# Fitting an antibody Fv to a charged site on a SPOR domain-containing protein

This site on a SPOR domain-containing protein from Micrococcaceae poses a problem of mixed charge. One helix presents carboxylates, while another, preceded by an acidic loop, presents lysines and arginines. A binder covering both must compensate these groups for the water they lose.

All structures and binding effects described here are computed, not measured.

Target sequence: MKAYSTQTERAYDSWEDLVAEEANGYGVVVMMQAESLKSGRPQTYSRLIGPFDDQKKARNKAAAVRRAWKRAKDRDPRIKLLGVSVEPIWPDLRFGTRD

Starting Fv: VH: EVQLVQSGAEVKKPGASVKVSCKASGYTFTKYDMYWVRQAPGQGLEWIGEIFPGNGDTNFNEKFKSRATLTVDTSTSTAYLELSSLRSEDTAVYYCARGYNLHYWGQGTLVTVSS VL: DIQMTQSPSSLSASVGDRVTITCKASQNIDSEVAWFQQKPGKAPKGLIRSTNKLESGVPSRFSGSGSGTDFTLTISSLQPEDFATYYCQQDYSTTITFGQGTKVEIK

Computed backbone of the complex, before any changes:
Amino acid sequence: MKAYSTQTERAYDSWEDLVAEEANGYGVVVMMQAESLKSGRPQTYSRLIGPFDDQKKARNKAAAVRRAWKRAKDRDPRIKLLGVSVEPIWPDLRFGTRD
Amino acid sequence: EVQLVQSGAEVKKPGASVKVSCKASGYTFTKYDMYWVRQAPGQGLEWIGEIFPGNGDTNFNEKFKSRATLTVDTSTSTAYLELSSLRSEDTAVYYCARGYNLHYWGQGTLVTVSS
Amino acid sequence: DIQMTQSPSSLSASVGDRVTITCKASQNIDSEVAWFQQKPGKAPKGLIRSTNKLESGVPSRFSGSGSGTDFTLTISSLQPEDFATYYCQQDYSTTITFGQGTKVEIK
């Protein structure tokens, strides 16, 4: 047993199985950072792409975003790509709801 | 427990078609990709394509795209591979496998193509 | 398509040996490599996904490493049940490709 859900009290062979059974699909989170022109401090922001029912399509989209970033010669040099990730879209999140 | 049970061995002539079934149990059929992989005698593994039963979307190895059809019947949790215009080099064991981690495989279906 | 090249094609080893199998991708695939074991007459069995994540029930003598284009499967102490053919597989692109396989034989 590799994964346990405290939300449903079910055990799964892997995290991926837990996600497939319990999530409402997948999103692609693109994390970026830029310096604020007003404050001069780095600011992190994100874009969410999706939803995708199929994890494979979400993973394919994430890879396409990374390739597009590498090819962008004219992008604003003040903006950094921090990462691109495939994330589950959960139906709810309940903290300490087992009580 | 997760199980993938495939249909029995087939013997076909060149030019015919074959349809291999894969019945899934022990998980939510519509939430995982189903992969099809084949292995010719003494050879390695070759991916044919995949289908997502939740919406019917497919991806194919270009080698098979013109001849392979992937379908599902969600009411019976069964995936199907149909391969048309068979040739002797299509002789292989055909496997279904549940996607993402490919931990679960069917037992394989031998398809023999001979004149 | 992304080609996956395994080496060696075959090897002979004794029980207790450390066995290393390598897989080279034709382009960067980040960490999207899986490893499979196949015994004669049987379906393949997943061992490792995402470069180094062991599948449930896989003995800890199996490990994976690498990134980018160069990936390794290691068996730290070969057991009699480990002689088999091993395949690497990429799932980075829309297509899936396998390495050609590495046959591990007992000396």

Numbering runs sequentially along each chain rather than following an antibody scheme. Binder residues are labelled VH or VL, and unlabelled residues belong to the target. Each mutant is made from the incumbent, the best design so far.

1. VH R98K changes the CDR-H3 arginine that forms a salt bridge with Asp17. Against the incumbent, the prediction comes out worse. Lysine keeps the bridge, but VL Asp91 stops packing against Lys56. Charge alone seems insufficient here, and arginine's broad guanidinium group may offer better geometry.

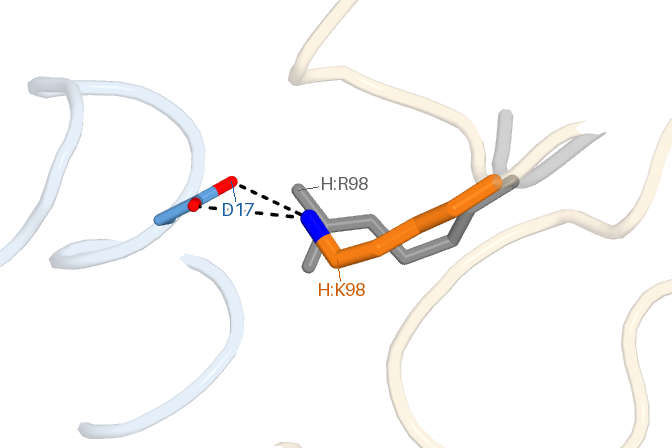
VH R98K beside Asp17, with the old side chain gray, the new one orange and the target's residues blue. Dashes in these pictures mark polar contacts in a single prediction; the text follows the consensus of the predictions, so the two can differ.

2. VH N55Y + VL L54N alters a CDR-H2 asparagine that grazes Asp53 and Lys57, and a CDR-L2 leucine with no lasting target contact. Predicted affinity declines sharply from the incumbent's. The mutant cannot be placed reliably on the target, so contacts cannot explain the loss or assign it to either mutation.

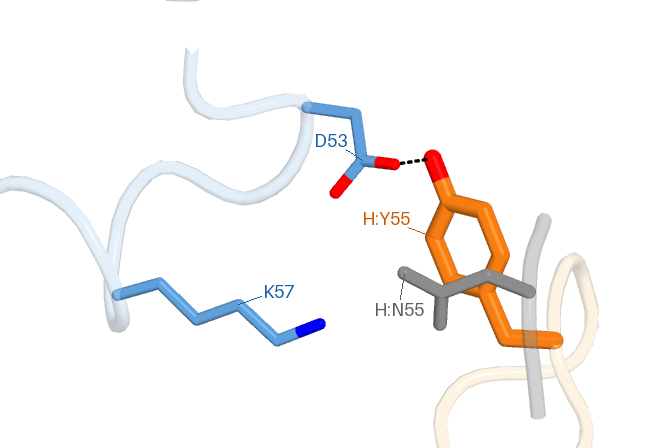
VH N55Y with Asp53 and Lys57.

3. VL D30E lengthens the CDR-L1 carboxylate paired with Arg66. With this mutation, the Fv likely ranks above the incumbent as a binder, and it is carried forward. Glutamate keeps the salt bridge and also lies against Arg66, plausibly thanks to its extra methylene. Elsewhere, VL Tyr92 gains a hydrogen bond to Arg67, VH Lys31 trades packing against Glu21 for a hydrogen bond to the Ala23 backbone, and VL Asp91 loses its packing against Lys56.

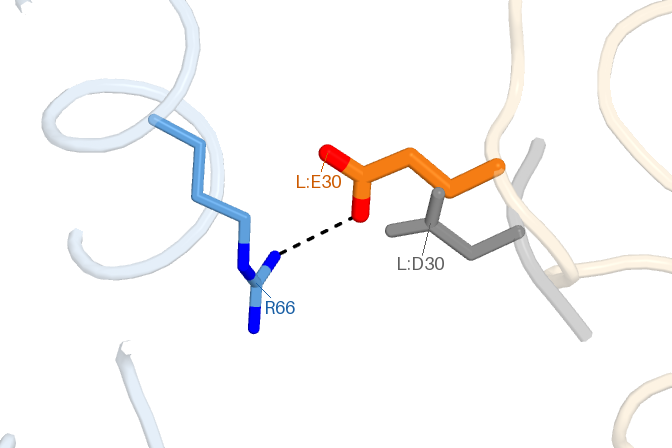
VL D30E with Arg66.

4. VH F52W + VL E32D enlarges the CDR-H2 ring resting on Asp53 and Asp54, and shortens the CDR-L1 acid paired with Arg59. Relative to the incumbent, the pair is likely detrimental to binding. These contacts survive and tryptophan adds a hydrogen bond to Asp53, but VH Lys31 loses its bond to Ala23. Either size change could be shifting the fit.

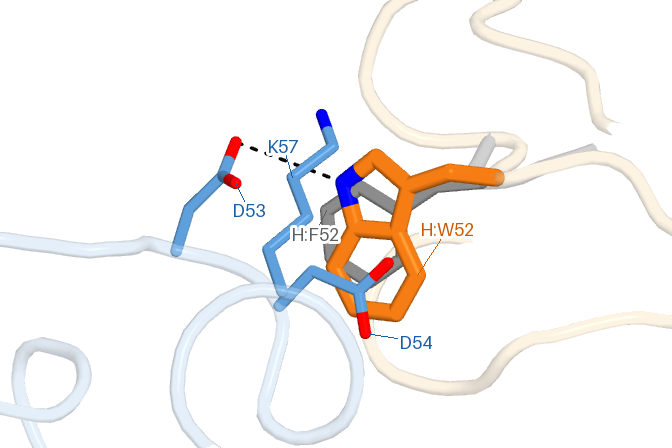
VH F52W with Asp53, Asp54 and Lys57.

5. VH D33N + VL I96S replaces a CDR-H1 aspartate close to the like-charged Asp54, and a CDR-L3 isoleucine that brushes Lys56. Were the incumbent to take on both, binding would be expected to improve, so this mutant succeeds it. Asparagine hydrogen-bonds to Asp54, while serine makes no stable contact. Lys56 loses its bond to the VL Ser93 backbone but gains a hydrogen bond from VH Tyr35, plus packing and a salt bridge with VH Glu50. Relief of repulsion is an attractive explanation, although neither mutation is tested alone.

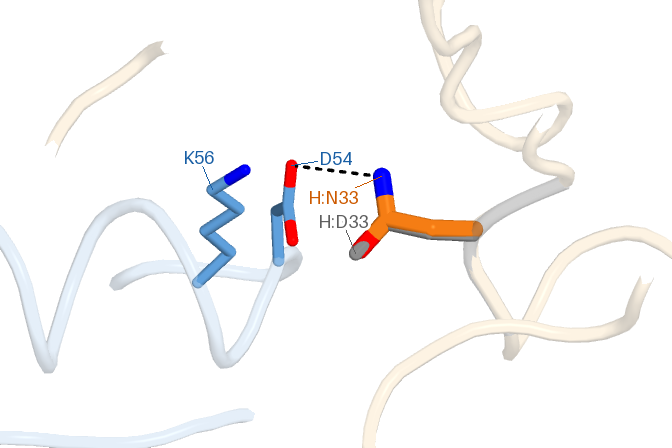
VH D33N with Asp54 and Lys56.

6. VL S31N + E32Y changes CDR-L1 neighbours: a serine with no regular target partner and the glutamate bridged to Arg59. The predicted comparison with the incumbent comes out about even. Asparagine stays unengaged and tyrosine leans on Arg59, while a backbone hydrogen bond from VL Thr94 to Lys56 disappears. Packing may offset the lost salt bridge.

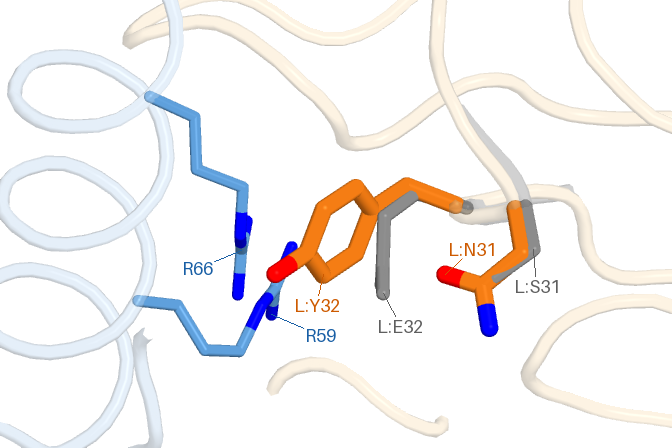
VL S31N + E32Y with Arg59 and Arg66.

7. VL E32Y alone replaces the same partner of Arg59. Predicted affinity shows no real departure from the incumbent's. The ring lies against Arg59 and its hydroxyl bonds to Arg66, while the VL Thr94 bond is again lost. An aromatic ring apparently serves about as well as an acid beside these arginines, and the incumbent stays.

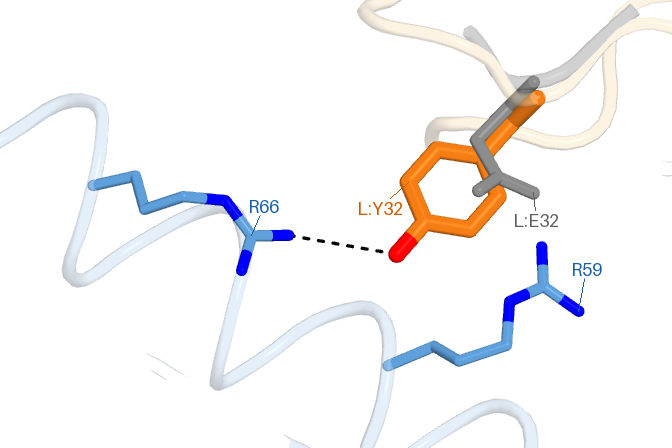
VL E32Y with Arg59 and Arg66.

8. VH F52L puts a branched aliphatic chain in place of the ring covering Asp53 and Asp54. With it, the Fv likely ranks far below the incumbent. Leucine reaches only Asp53. VH Asn55 gains a hydrogen bond to Asp53, but VH Glu50 now sits near Asp54 and VH Asp57 near Asp53. The phenyl ring may help hold these acids apart.

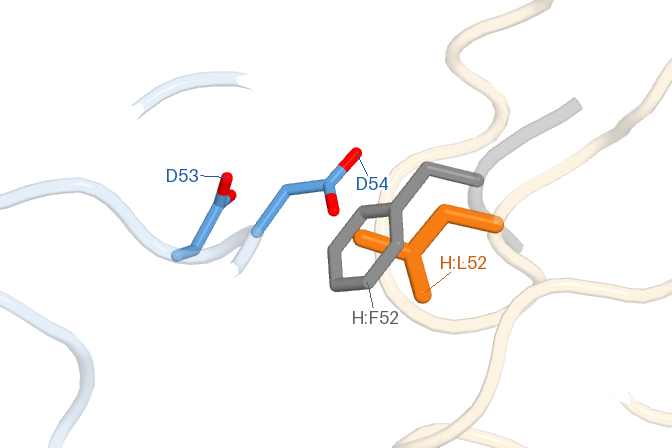
VH F52L with Asp53 and Asp54.

9. VH F52W, now alone, enlarges the ring over Asp53 and Asp54. It is likely very detrimental to binding relative to the incumbent. Tryptophan still covers both aspartates, VH Tyr100 gains a hydrogen bond to Gln55, and VL Asp91 regains packing against Lys56. These contacts do not explain the loss, though the bulkier indole may fit poorly.

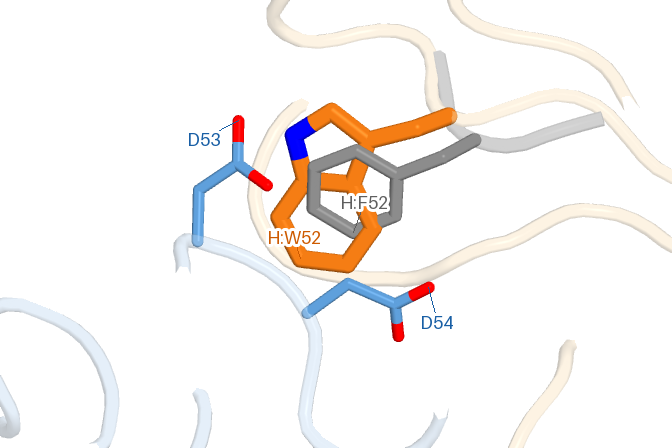
VH F52W with Asp53 and Asp54.

10. VH R98Y + VL T95W replaces the arginine paired with Asp17 and a CDR-L3 threonine that skims Lys56. Were the incumbent to adopt these, a large loss of binding would be expected. Neither aromatic engages the target consistently. The hydrogen bonds from VH Lys31 to Ala23 and VH Tyr35 to Lys56 vanish, and VH Glu50 approaches Asp54. Losing the Asp17 salt bridge probably contributes, but the tryptophan's share is unknown.

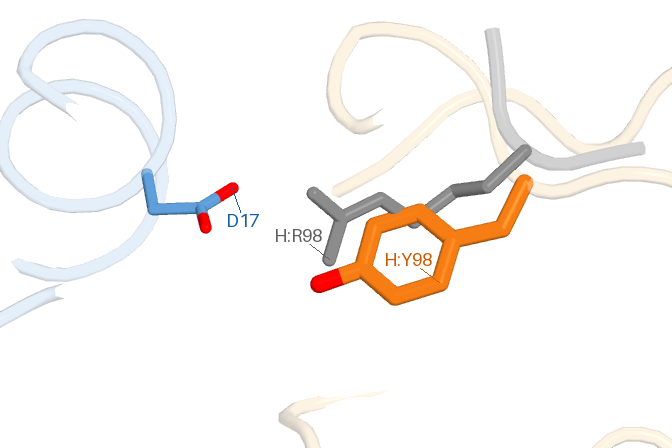
VH R98Y with Asp17.

11. VH Y27N + VL E30Q changes a CDR-H1 tyrosine in marginal contact with Glu21 and neutralizes the partner of Arg66. Against the incumbent, the prediction is far worse. Asparagine remains marginal, and glutamine touches Arg66 without a salt bridge. VH Arg98 loses its bridge to Asp17, and VH Lys31 and VH Tyr35 lose their hydrogen bonds, although VH Tyr104 picks up Asp17 and VL Thr94 meets Asn60. Such scattered changes suggest a shifted interface, which either mutation could cause.

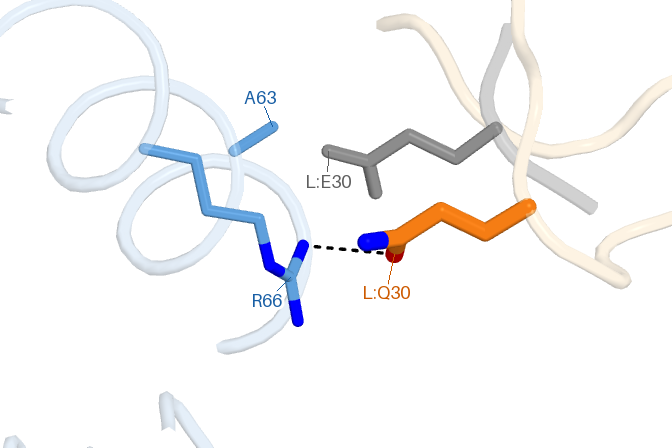
VL E30Q with Ala63 and Arg66.

12. VH F52K places a positive charge where the phenyl ring meets Asp53 and Asp54. Predicted affinity drops steeply from the incumbent's. Lysine contacts both and forms a salt bridge with Asp54, and VH Asn55 bonds to Asp53. However, VH Asp57 nears Asp53 and stops packing against Lys57, VH Glu50 stops packing against Lys56, and VH Lys31 releases Ala23. The ring's shape seems to matter more than complementary charge.

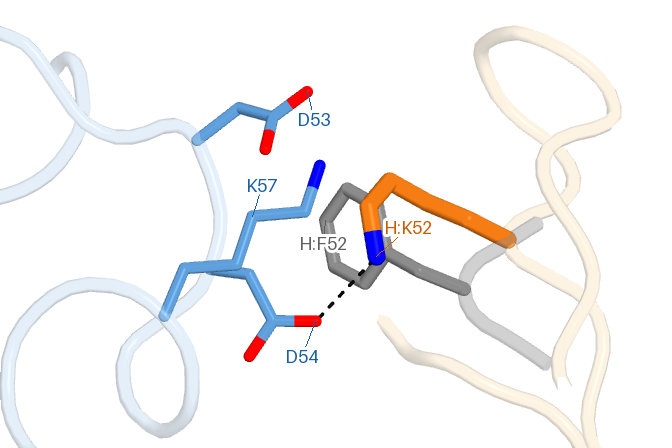
VH F52K with Asp53, Asp54 and Lys57.

13. VH T28F replaces a CDR-H1 threonine that hydrogen-bonds to Glu21 through both backbone and hydroxyl. This mutant likely ranks below the incumbent as a binder. Phenylalanine rests against Glu21 with neither bond, probably a poor exchange for a carboxylate that needs donors.

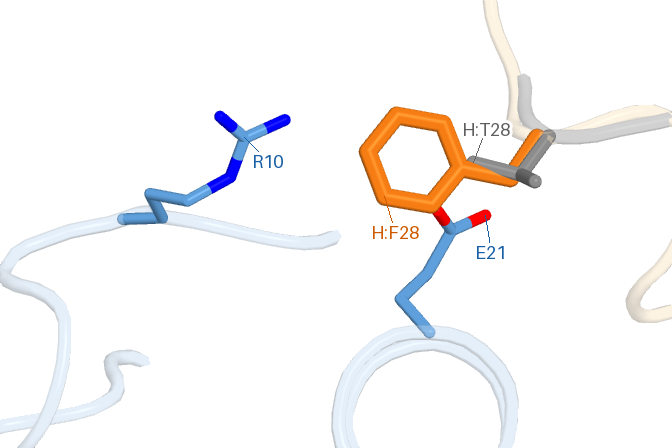
VH T28F with Arg10 and Glu21.

14. VH T28Y swaps that same partner of Glu21 for a ring bearing a hydroxyl. Relative to the incumbent, it is likely to weaken binding. Tyrosine only grazes Arg10 and Glu21, and its hydroxyl presumably sits too far out to stand in for threonine's.

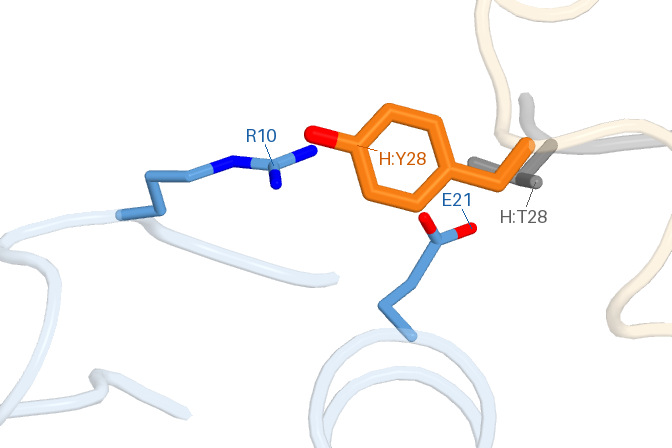
VH T28Y with Arg10 and Glu21.

15. VH D57E extends the CDR-H2 aspartate that lies against Lys57 in a salt bridge. Were the incumbent to take it on, little change in binding would be expected, and it is not kept. The bridge persists without the packing, and VL Glu32 loses its bridge to Arg59. Either acid seems adequate for this flexible lysine.

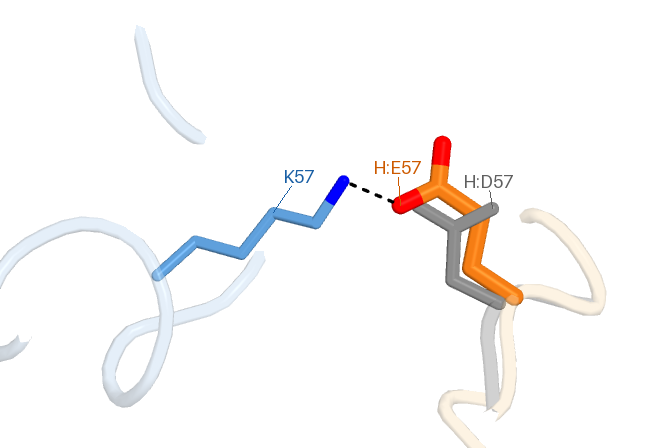
VH D57E with Lys57.

16. VH Y32H + VL Y92W changes a tyrosine in each chain. The first, in CDR-H1, covers Ala20 and Glu21 and hydrogen-bonds to Glu21 and the Asp17 backbone. The second, in CDR-L3, rests on Ala63 and bonds to Arg67. The prediction comes out worse than for the incumbent. Histidine retains the Ala20 contact and Glu21 bond but not the rest, while tryptophan lies against Ala63 and Arg67 without a hydrogen bond. VH Tyr100 gains packing against Arg59. Either missing hydroxyl could account for the decline.

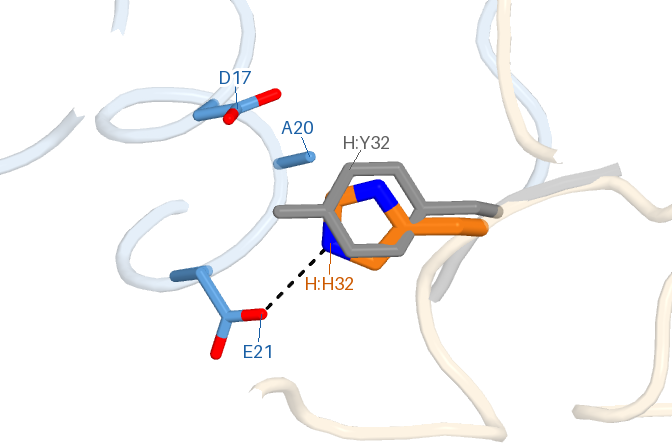
VH Y32H with Asp17, Ala20 and Glu21.

The best design overall is mutant 5, carrying VH D33N + VL D30E + VL I96S. It is predicted to bind far better than the starting Fv, with moderate confidence in the modelled interface.

Final Fv: VH: EVQLVQSGAEVKKPGASVKVSCKASGYTFTKYNMYWVRQAPGQGLEWIGEIFPGNGDTNFNEKFKSRATLTVDTSTSTAYLELSSLRSEDTAVYYCARGYNLHYWGQGTLVTVSS VL: DIQMTQSPSSLSASVGDRVTITCKASQNIESEVAWFQQKPGKAPKGLIRSTNKLESGVPSRFSGSGSGTDFTLTISSLQPEDFATYYCQQDYSTTSTFGQGTKVEIK

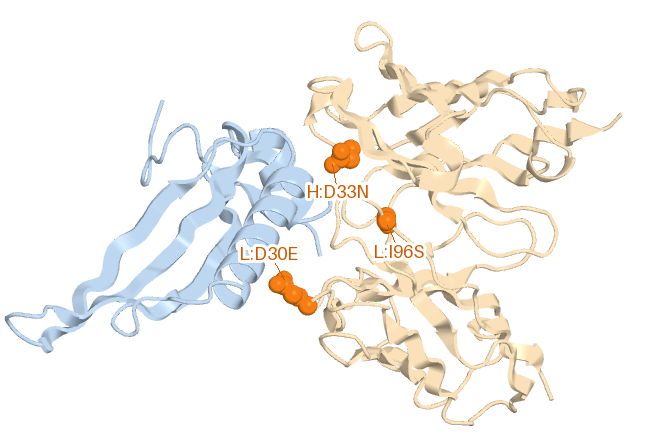
The final complex, with the target pale blue, the binder pale orange and side chains that differ from the start as orange spheres.

On the acidic helix, the predictions favor arginine at VH 98 for Asp17, the small hydroxyl-bearing VH Thr28 for Glu21 and, less certainly, VH Tyr32 alongside it. VH Tyr104 and VL Arg49 also engage Asp13 and Glu16, respectively, but are untested. At the acidic loop, the preference is for a neutral amide at VH 33, tested only together with VL I96S, and strongly for phenylalanine at VH 52.

Along the basic helix, the predictions favor carboxylates: VH Glu50 and VL Asp91 at Lys56, either acid at VH 57 for Lys57, and the longer glutamate at VL 30 for Arg66. VL 32 accepts glutamate or tyrosine, and VL Tyr92 supplies a hydrogen bond to Arg67. They argue against crowding acids together, putting aromatics at VH 28, or replacing VH Phe52 or VH Arg98, even with a side chain whose charge suits the target.